Side-chain replacements in a nanobody designed against MlaB

The target was MlaB from Aquimonas, the STAS-domain component of the Mla ABC transporter.

Target sequence: MSKAEPALRARFEAGVLQLQGRLGVDEAAQLLAETTQHAAGLQRIDLGALDDIDSAGVACLHLLQRQARAAGRTLVLQPVSPRYRAICIAHRLSID

Starting nanobody, numbered sequentially along the chain: EVQLVESGGGLVQAGGSLRLSCVASGITGGLDYMAWYRQPPGNERDWVATIFLDYTYYADSVKGRFTVSRDNAKNTLYLQMNSLEPEDTATYYCWDYDTRIWGQGTLVTVSS

Backbone model:
């Protein structure tokens, strides 16, 4: 990256939070802040353009899904990236 | 009401070890998403370590020296700190990602 861009970049539109860049432990606080700003309207997180994610990023997404469920909402992760799926399988976490 | 209480801080010589505890009360979901942060005197809070489910993560400055763990039966998060350096001097806080609450902190002072 030749520019000083943040590692995680997010765009919210029509109930969907689209992620680009990297989602790991360093980006978890930013993701939580982004989803808090849009909490009532957030229906789906799009991982299709995410360049990289590690198990911390997966855990953070799982936390957000748990929080949504506790509030009576369903938060969908779609599309998921191949790396997200691989991490879920390797650690026996639900992909859904 | 969820409450986090840190303990175990104190004065220690460089090269020494301390084990910090963070006792959680009022939680319903266990200690699945927790972190340790520290605030050096006159500086911002810095991330130290995170435990997400079965995974642990560490800032580069503490890798190999610090270990985060938890005992869900005791509702307690631990930070084992070895090979302490003066730069580790700070107030240490535990933080719960789920409720987004902070503890009150425990002071660690590492003398040279």
């Amino acid at each position: 990256m030749s520019k000083a861009e943040p590692a995680l970049r997010a765009r919210f539109e029509a109930g969907v939070l689209q992620l680009q860049g990297r989602l790991g432990v360093d980006e978890a606080a930013q993701l939580l802040a982004e989803t808090t700003q849009h909490a009532a309207g957030l229906q789906r997180i799009d991982l299709g353009a995410l360049d990289d994610i590690d198990s911390a990023g997966v855990a953070c997404l799982h936390l957000l899904q748990r929080q949504a469920r506790a509030a009576g909402r369903t938060l969908v992760l779609q599309p998921v990236s191949p790396r997200y799926r691989a991490i879920c399988i390797a650690h026996r976490l639900s992909i859904d | 009401e969820v409450q986090l209480v840190e303990s175990g801080g104190g004065l220690v010589q460089a090269g020494g070890s301390l084990r910090l505890s963070c006792v959680a009360s009022g939680i319903t979901g266990g200690l699945d998403y927790m972190a340790w942060y520290r605030q050096p005197p006159g500086n911002e809070r810095d991330w130290v370590a995170t435990i997400f489910l079965d995974y642990t993560y560490y800032a580069d400055s503490v890798k190999g020296r610090f270990t985060v763990s938890r005992d869900n039966a005791k509702n307690t998060l631990y930070l084992q700190m070895n090979s302490l350096e003066p730069e580790d001097t700070a107030t240490y806080y535990c933080w719960d990602y789920d409720t987004r609450i902070w503890g009150q902190g425990t002071l660690v002072t590492v003398s040279s």

All structures and binding effects below were computational predictions, with no experimental measurement behind them.

Mutant 1, Tyr97Gly/Arg100Tyr: predicted binding deteriorated sharply versus the running best, at this point the starting design. In the binder's CDR3, Tyr97 had rested against the target's Ala28 and Leu32, while Arg100 touched Leu32 and hydrogen-bonded to Thr36 and Gln67. The mutant could not be placed reliably on the target, so its own contacts were unknown. Glycine removed a whole ring and probably loosened the loop, but either replacement could have been responsible.

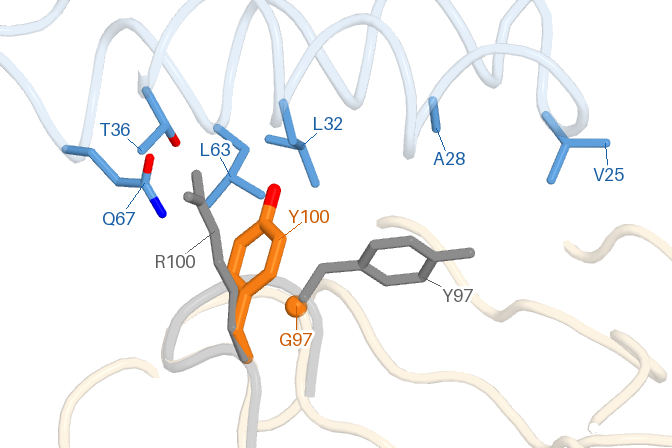
Tyr97Gly/Arg100Tyr overlaid on the earlier pose near target Ala28, Leu32, Thr36 and Gln67, with old side chains gray, new ones orange and target residues blue. Here and below, any dashes link polar atoms that lie close in one sampled model; the text follows the consensus of the predictions, so the two can differ.

With Tyr97Phe/Arg100Glu, binding was likely to be much poorer, and no dependable complex emerged. Phenylalanine kept the ring that had met the target's Ala28 and Leu32, losing only a hydroxyl. Glutamate was the more drastic change, shortening the side chain and reversing its charge beside the target's Thr36 and Gln67, though its effect was not isolated.

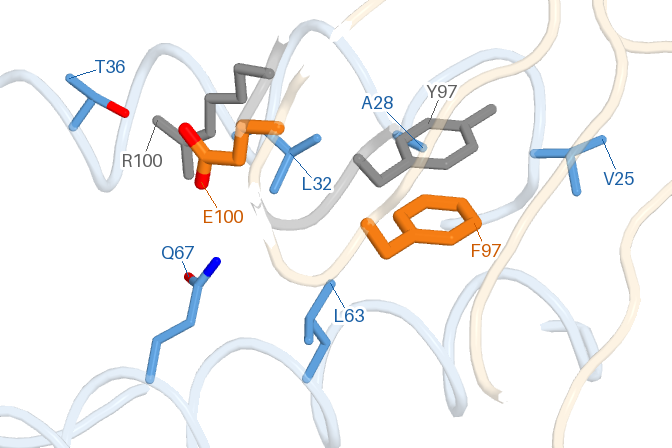
Tyr97Phe/Arg100Glu near target Ala28, Leu32, Thr36 and Gln67.

Swapped into the running best, Tyr57Thr/Tyr97Arg severely impaired modelled binding and left the pose uncertain. The binder's Tyr57, in CDR2, had lain against the target's Val25, Ser55 and Ala56, hydrogen-bonding to Ser55 and the Ala56 backbone. Threonine also has a hydroxyl but probably lacked the reach, while arginine at binder position 97 brought a charge to a nonpolar patch.

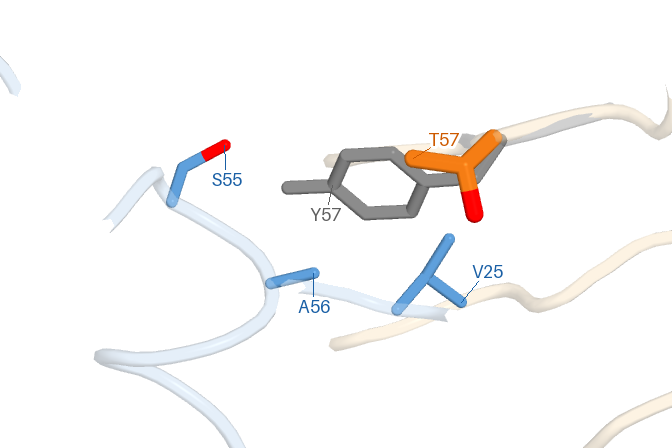
Tyr57Thr overlaid on the earlier pose near target Val25, Ser55 and Ala56.

Leu53Tyr in the binder was expected to lower affinity greatly. This CDR2 leucine had only grazed the target's His62, and the mutant had no trustworthy pose. So faint a contact did not explain the loss. Perhaps the larger ring disturbed the loop, whose neighbouring residues carried much of the interface.

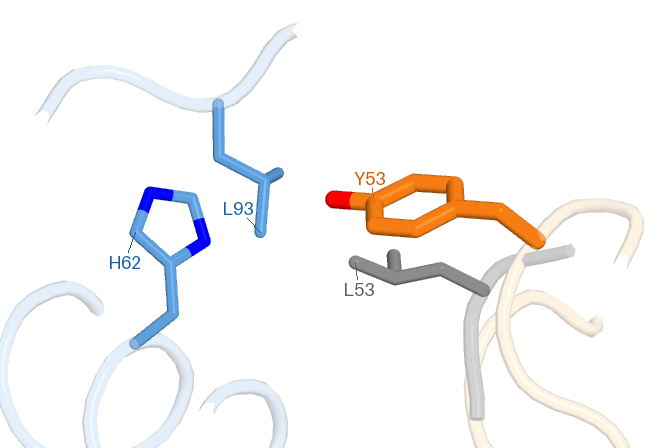
Leu53Tyr near target His62 and Leu93.

Predicted binding after Thr50Leu/Asp98Trp was worse than that of the running best, and the arrangement of the complex was unresolved. The binder's Thr50, in CDR2, had touched the target's Val25. Asp98, in CDR3, had contacted the target's Leu63, formed a salt bridge with Arg66, and hydrogen-bonded to Gln67 through both backbone and side chain. Tryptophan could not supply the negative charge, and leucine may have crowded Val25.

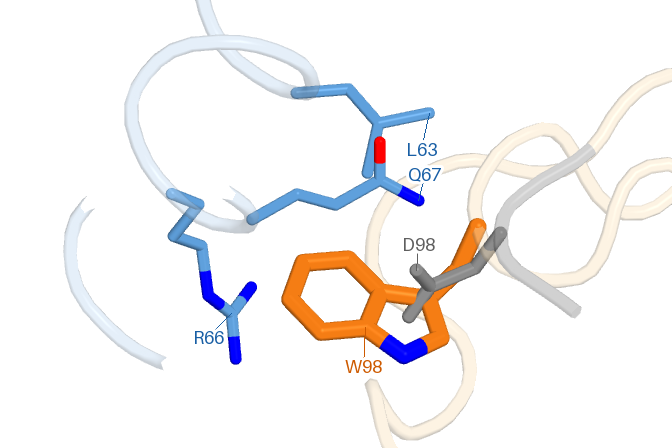
Asp98Trp near target Leu63, Arg66 and Gln67.

Mutant 6, Tyr97Leu/Arg100Ile: computed binding fell far below that of the running best, with no credible pose. Both new side chains were hydrophobic, a seemingly reasonable match for the target's Leu32, which both old ones had touched. Branched aliphatic groups differ in shape and reach from a flat ring or a long chain, however, so hydrophobicity alone was apparently insufficient.

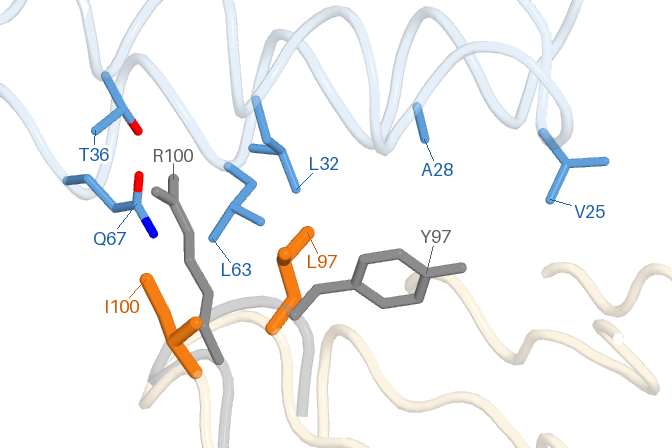
Tyr97Leu/Arg100Ile overlaid on the earlier pose near target Ala28, Leu32, Thr36 and Gln67.

If Phe52Tyr/Tyr55Asn was introduced, binding was likely to be far weaker, and the binder's placement became doubtful. In CDR2, Phe52 had sat against the target's Ala56 and Ala59, while Tyr55 touched and hydrogen-bonded to His91. An added hydroxyl would find no side-chain partner on alanine, and asparagine offered His91 little nonpolar surface. Either could have accounted for the decline.

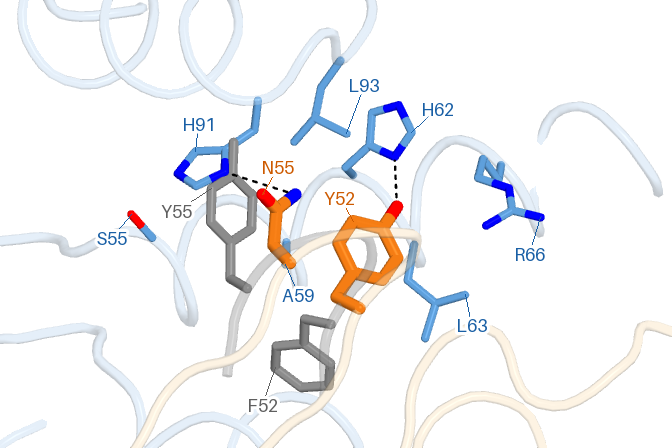
Phe52Tyr/Tyr55Asn near target Ser55, Ala59, His62 and His91.

Introduced into the running best, Tyr33Gln/Arg100Glu greatly weakened predicted binding, and no pose could be trusted. The binder's Tyr33, in CDR1, had covered the target's Ala59 and Leu63 and hydrogen-bonded to His62. Glutamine can hydrogen-bond but has no ring to lay against a helix. Glutamate at binder position 100 had now appeared in two poor mutants, each time with another replacement.

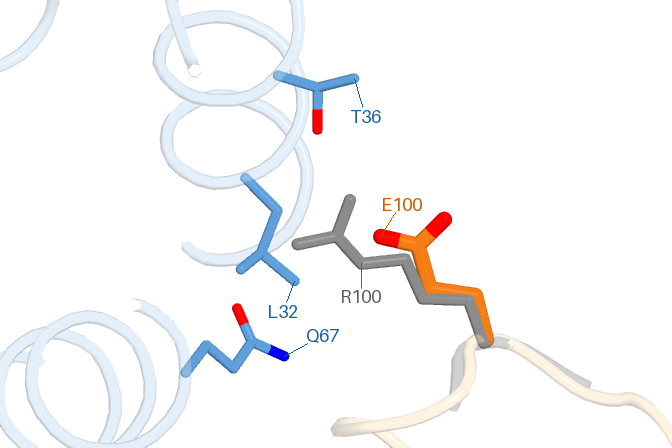
Arg100Glu overlaid on the earlier pose near target Leu32, Thr36 and Gln67.

Tyr57Leu was expected to reduce the binder's affinity steeply, and it gave no reliable complex. Leucine could in principle have kept some contact with the target's Val25 and Ala56, but it could not hydrogen-bond to Ser55 or the Ala56 backbone. Together with the earlier threonine mutant, this single replacement suggested that the site needed both the ring and the hydroxyl at its tip.

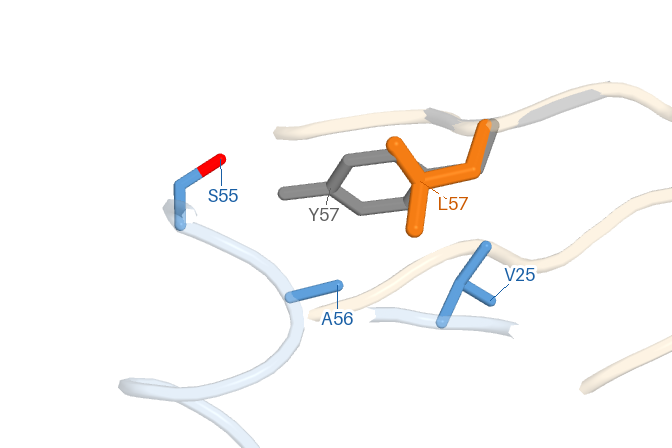
Tyr57Leu overlaid on the earlier pose near target Val25, Ser55 and Ala56.

After Tyr33Ser/Asp98Trp, modelled binding was much worse than that of the running best, and the pose was indeterminate. Both original residues had touched the target's Leu63. Serine was probably too small to cover it and Ala59, while tryptophan gave up the salt bridge to the target's Arg66. Two sets of contacts along one helix were thus put at risk together.

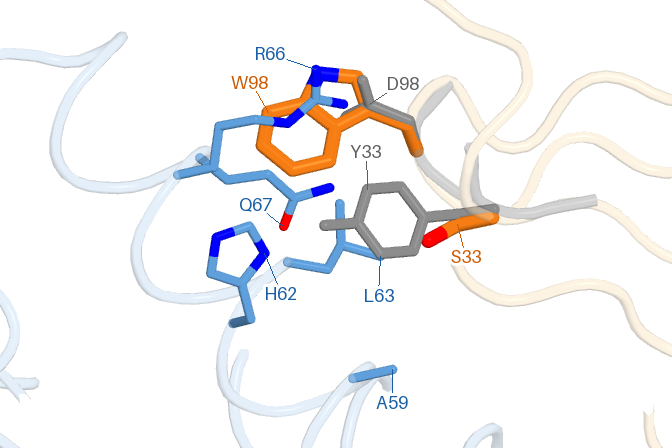
Tyr33Ser/Asp98Trp overlaid on the earlier pose near target Ala59, His62, Leu63, Arg66 and Gln67.

Mutant 11, Asp98Leu: predicted binding dropped heavily versus the running best, without a dependable pose. Leucine resembles aspartate in size and branching and might have suited the target's Leu63. Its side chain cannot pair with the target's Arg66 or hydrogen-bond to Gln67, which suggested that these polar contacts mattered more here than extra nonpolar surface.

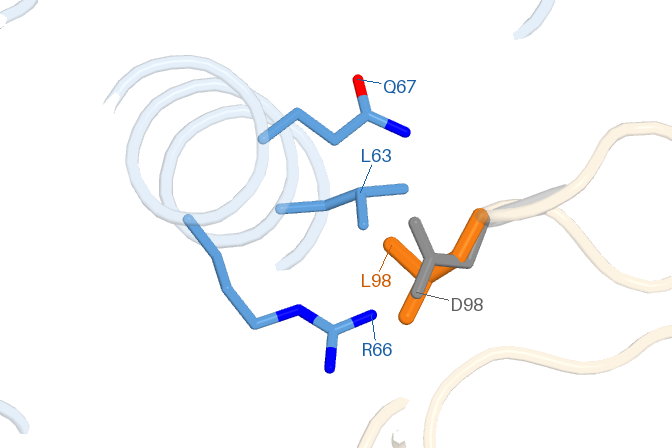
Asp98Leu overlaid on the earlier pose near target Leu63, Arg66 and Gln67.

With Tyr97Pro/Asp98Ser, binding was likely to be considerably poorer, and the nanobody could not be positioned with any certainty. Proline removed the ring facing the target's Ala28 and Leu32 and would have constrained the CDR3 backbone. Serine remained polar but had no charge to offer the target's Arg66. Their effects could not be separated.

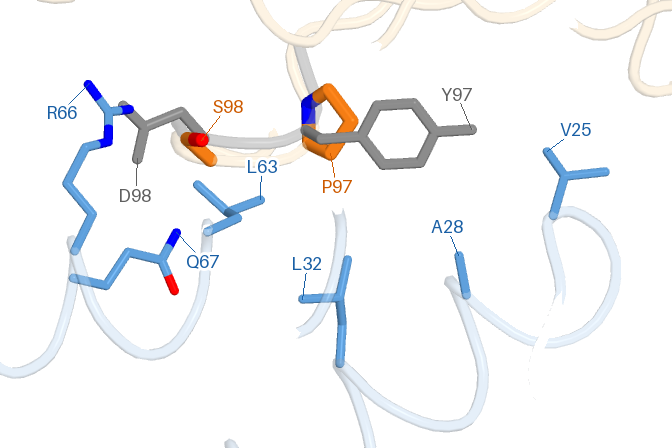
Tyr97Pro/Asp98Ser overlaid on the earlier pose near target Ala28, Leu32, Arg66 and Gln67.

Swapped into the running best, Tyr55Leu/Arg100Lys strongly boosted predicted binding. The binder's Leu55 still lay against the target's His91, without the former hydrogen bond. Lys100 kept the contact with the target's Leu32 and the hydrogen bond to Thr36 but lost the one to Gln67. Elsewhere, the target's Arg66 gained a salt bridge with the binder's Asp32, in CDR1, and a contact with Tyr33. The smaller side chains may have let the binder settle more closely, although neither replacement could be credited alone. Both were carried forward in the new running best.

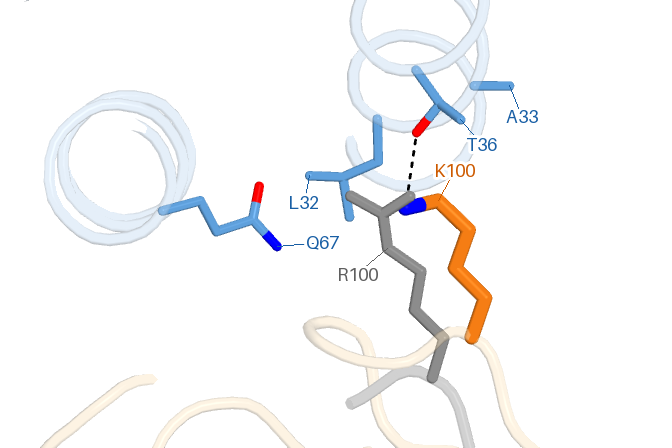
Arg100Lys near target Leu32, Ala33, Thr36 and Gln67.

Tyr97Phe/Asp98Tyr in the binder was expected to lower affinity markedly, and the modelled complex was unreliable. Phenylalanine preserved a ring to face the target's Leu32. Tyrosine at binder position 98, however, put a bulky neutral group where a small acid had engaged the target's Arg66 and Gln67, making it the likelier cause.

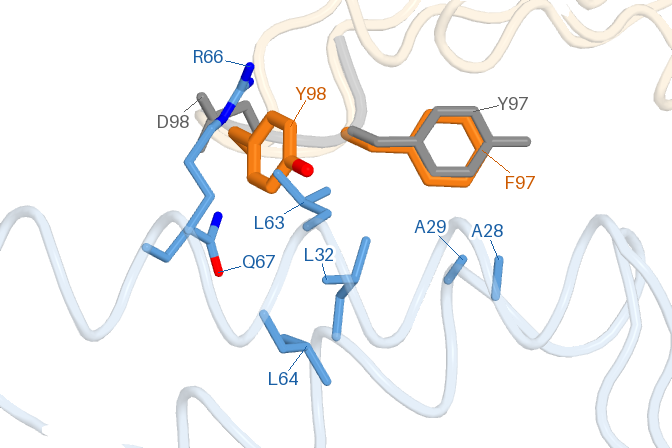
Tyr97Phe/Asp98Tyr overlaid on the earlier pose near target Leu32, Leu63, Arg66 and Gln67.

Computed binding after Asp98Tyr alone was far worse than that of the running best, again with no settled pose. This replacement was therefore enough to produce a large loss, leaving the effect of Tyr97Phe open. The binder's Asp32 salt bridge to the target's Arg66 apparently could not stand in for the contacts of Asp98.

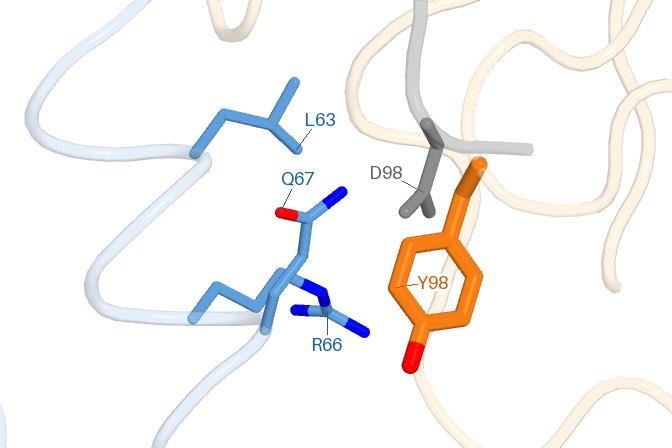
Asp98Tyr near target Leu63, Arg66 and Gln67.

Mutant 16, Lys100Phe: predicted binding improved over the running best. Lysine had touched the target's Leu32 and hydrogen-bonded to Thr36. Phenylalanine gave up that bond but lay against both Leu32 and Ala33, and the binder's Trp95, in CDR3, gained a contact with the target's Ala29. A flat nonpolar ring seemed to suit this hydrophobic helix face better than a flexible charged chain. The replacement was kept, and this mutant became the running best.

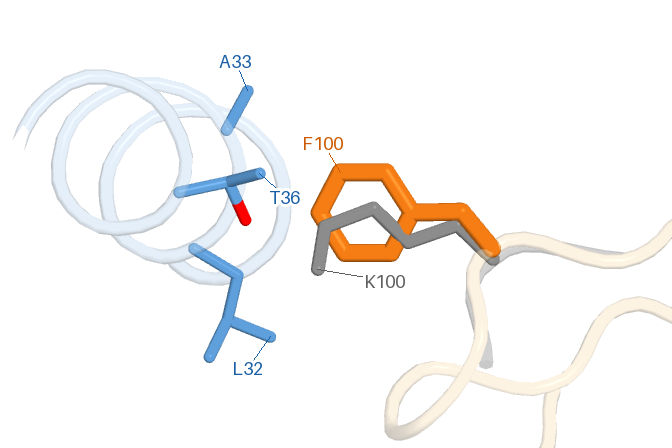
Lys100Phe near target Leu32, Ala33 and Thr36.

If Tyr33Ile/Tyr97His was made, binding was likely to be much poorer, and no convincing pose was found. By now the binder's Tyr33 touched the target's Ala59, Leu63 and Arg66 and hydrogen-bonded to the Ala59 backbone, while Tyr97 contacted Leu32. Isoleucine had no side-chain donor for that bond, and histidine offered a smaller, more polar ring. Both were plausible liabilities.

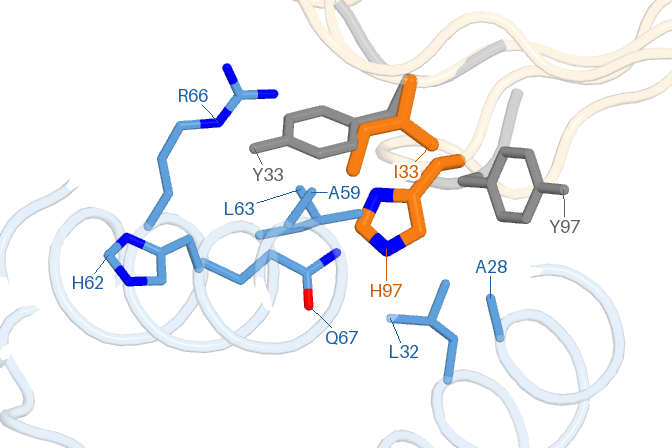
Tyr33Ile/Tyr97His overlaid on the earlier pose near target Leu32, Ala59, Leu63 and Arg66.

Placed in the running best, Phe100Tyr badly impaired modelled binding and left the complex ill defined. The only addition was a hydroxyl on the ring that had met the target's Leu32 and Ala33. Polarity alone was an incomplete explanation, since arginine and lysine had been accommodated here. A rigid ring may have forced its hydroxyl against the helix, whereas those flexible chains could turn their polar tips toward the target's Thr36.

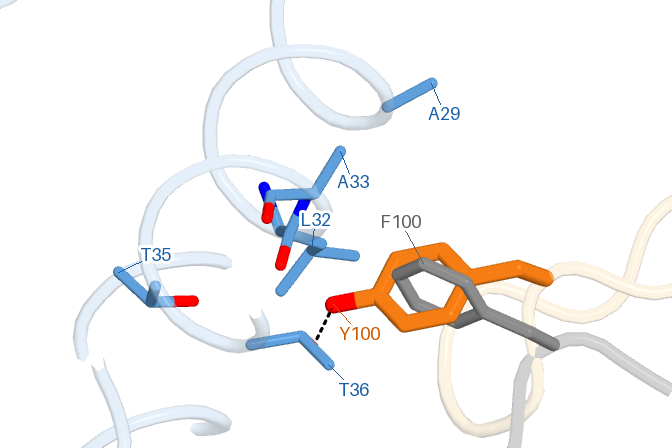
Phe100Tyr near target Ala29, Leu32, Ala33 and Thr36.

Asp98Glu in the binder was expected to lower affinity substantially, and its pose was uncertain. Glutamate kept the negative charge but added one methylene group. Charge was thus not sufficient, and aspartate's shorter reach probably allowed it to engage the target's Arg66 and Gln67 together while staying beside Leu63.

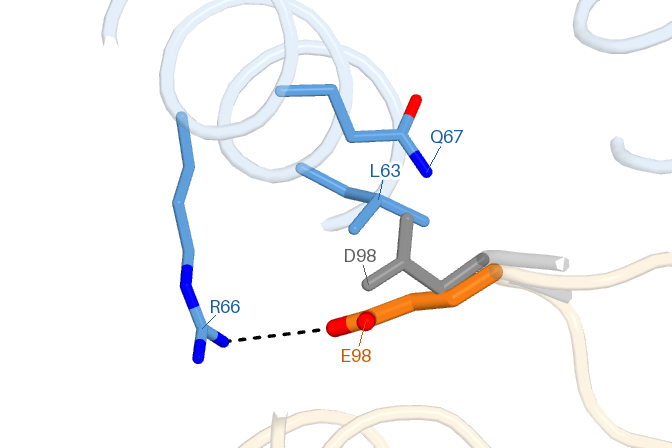
Asp98Glu near target Leu63, Arg66 and Gln67.

The best design overall was mutant 16, which differed from the start by Tyr55Leu/Arg100Phe. It was predicted to bind far better than the starting nanobody, and its interface was modelled with confidence.

Final sequence: EVQLVESGGGLVQAGGSLRLSCVASGITGGLDYMAWYRQPPGNERDWVATIFLDLTYYADSVKGRFTVSRDNAKNTLYLQMNSLEPEDTATYYCWDYDTFIWGQGTLVTVSS

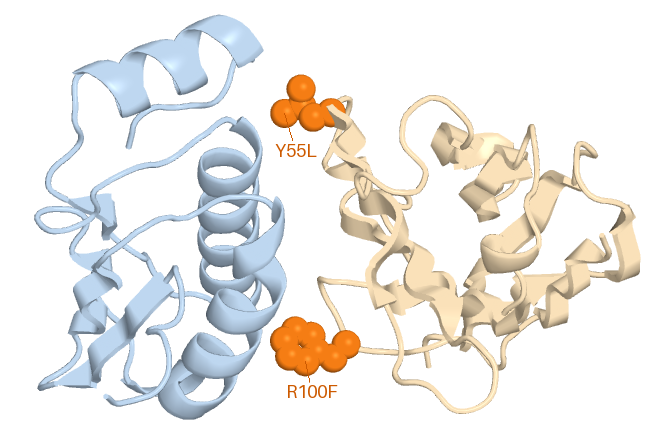
The whole final complex, with the target pale blue, the binder pale orange and the side chains that differ from the start as orange spheres.

The predictions favored a binder that covered the target's nonpolar helical surface while keeping a few precisely placed polar contacts. The clearest preferences were for the binder's Asp98, a short acid engaging the target's Arg66 and Gln67, and Tyr57, whose ring met Val25 and Ala56 and whose hydrogen bonds reached Ser55 and the Ala56 backbone. At binder position 100, they favored phenylalanine against the target's Leu32 and Ala33. Leucine at position 55 suited the target's Ser55 and His91, though it was introduced only as part of a pair.

They also favored retaining the binder's Tyr33 against the target's Ala59, Leu63 and Arg66, Phe52 against Ala28, Ala56 and Ala59, and Tyr97 against Leu32, with the caution that these positions were changed only in double mutants. The interface was completed by the binder's Asp32 pairing with the target's Arg66, framework Trp47 and CDR2 Thr50 touching Val25, and Trp95 touching Ala29.

The predictions argued against neutral or longer side chains at binder position 98, an aliphatic residue at 57, and tyrosine at 53 or 100. On this target, even one extra hydroxyl or methylene could bring a large loss in predicted binding.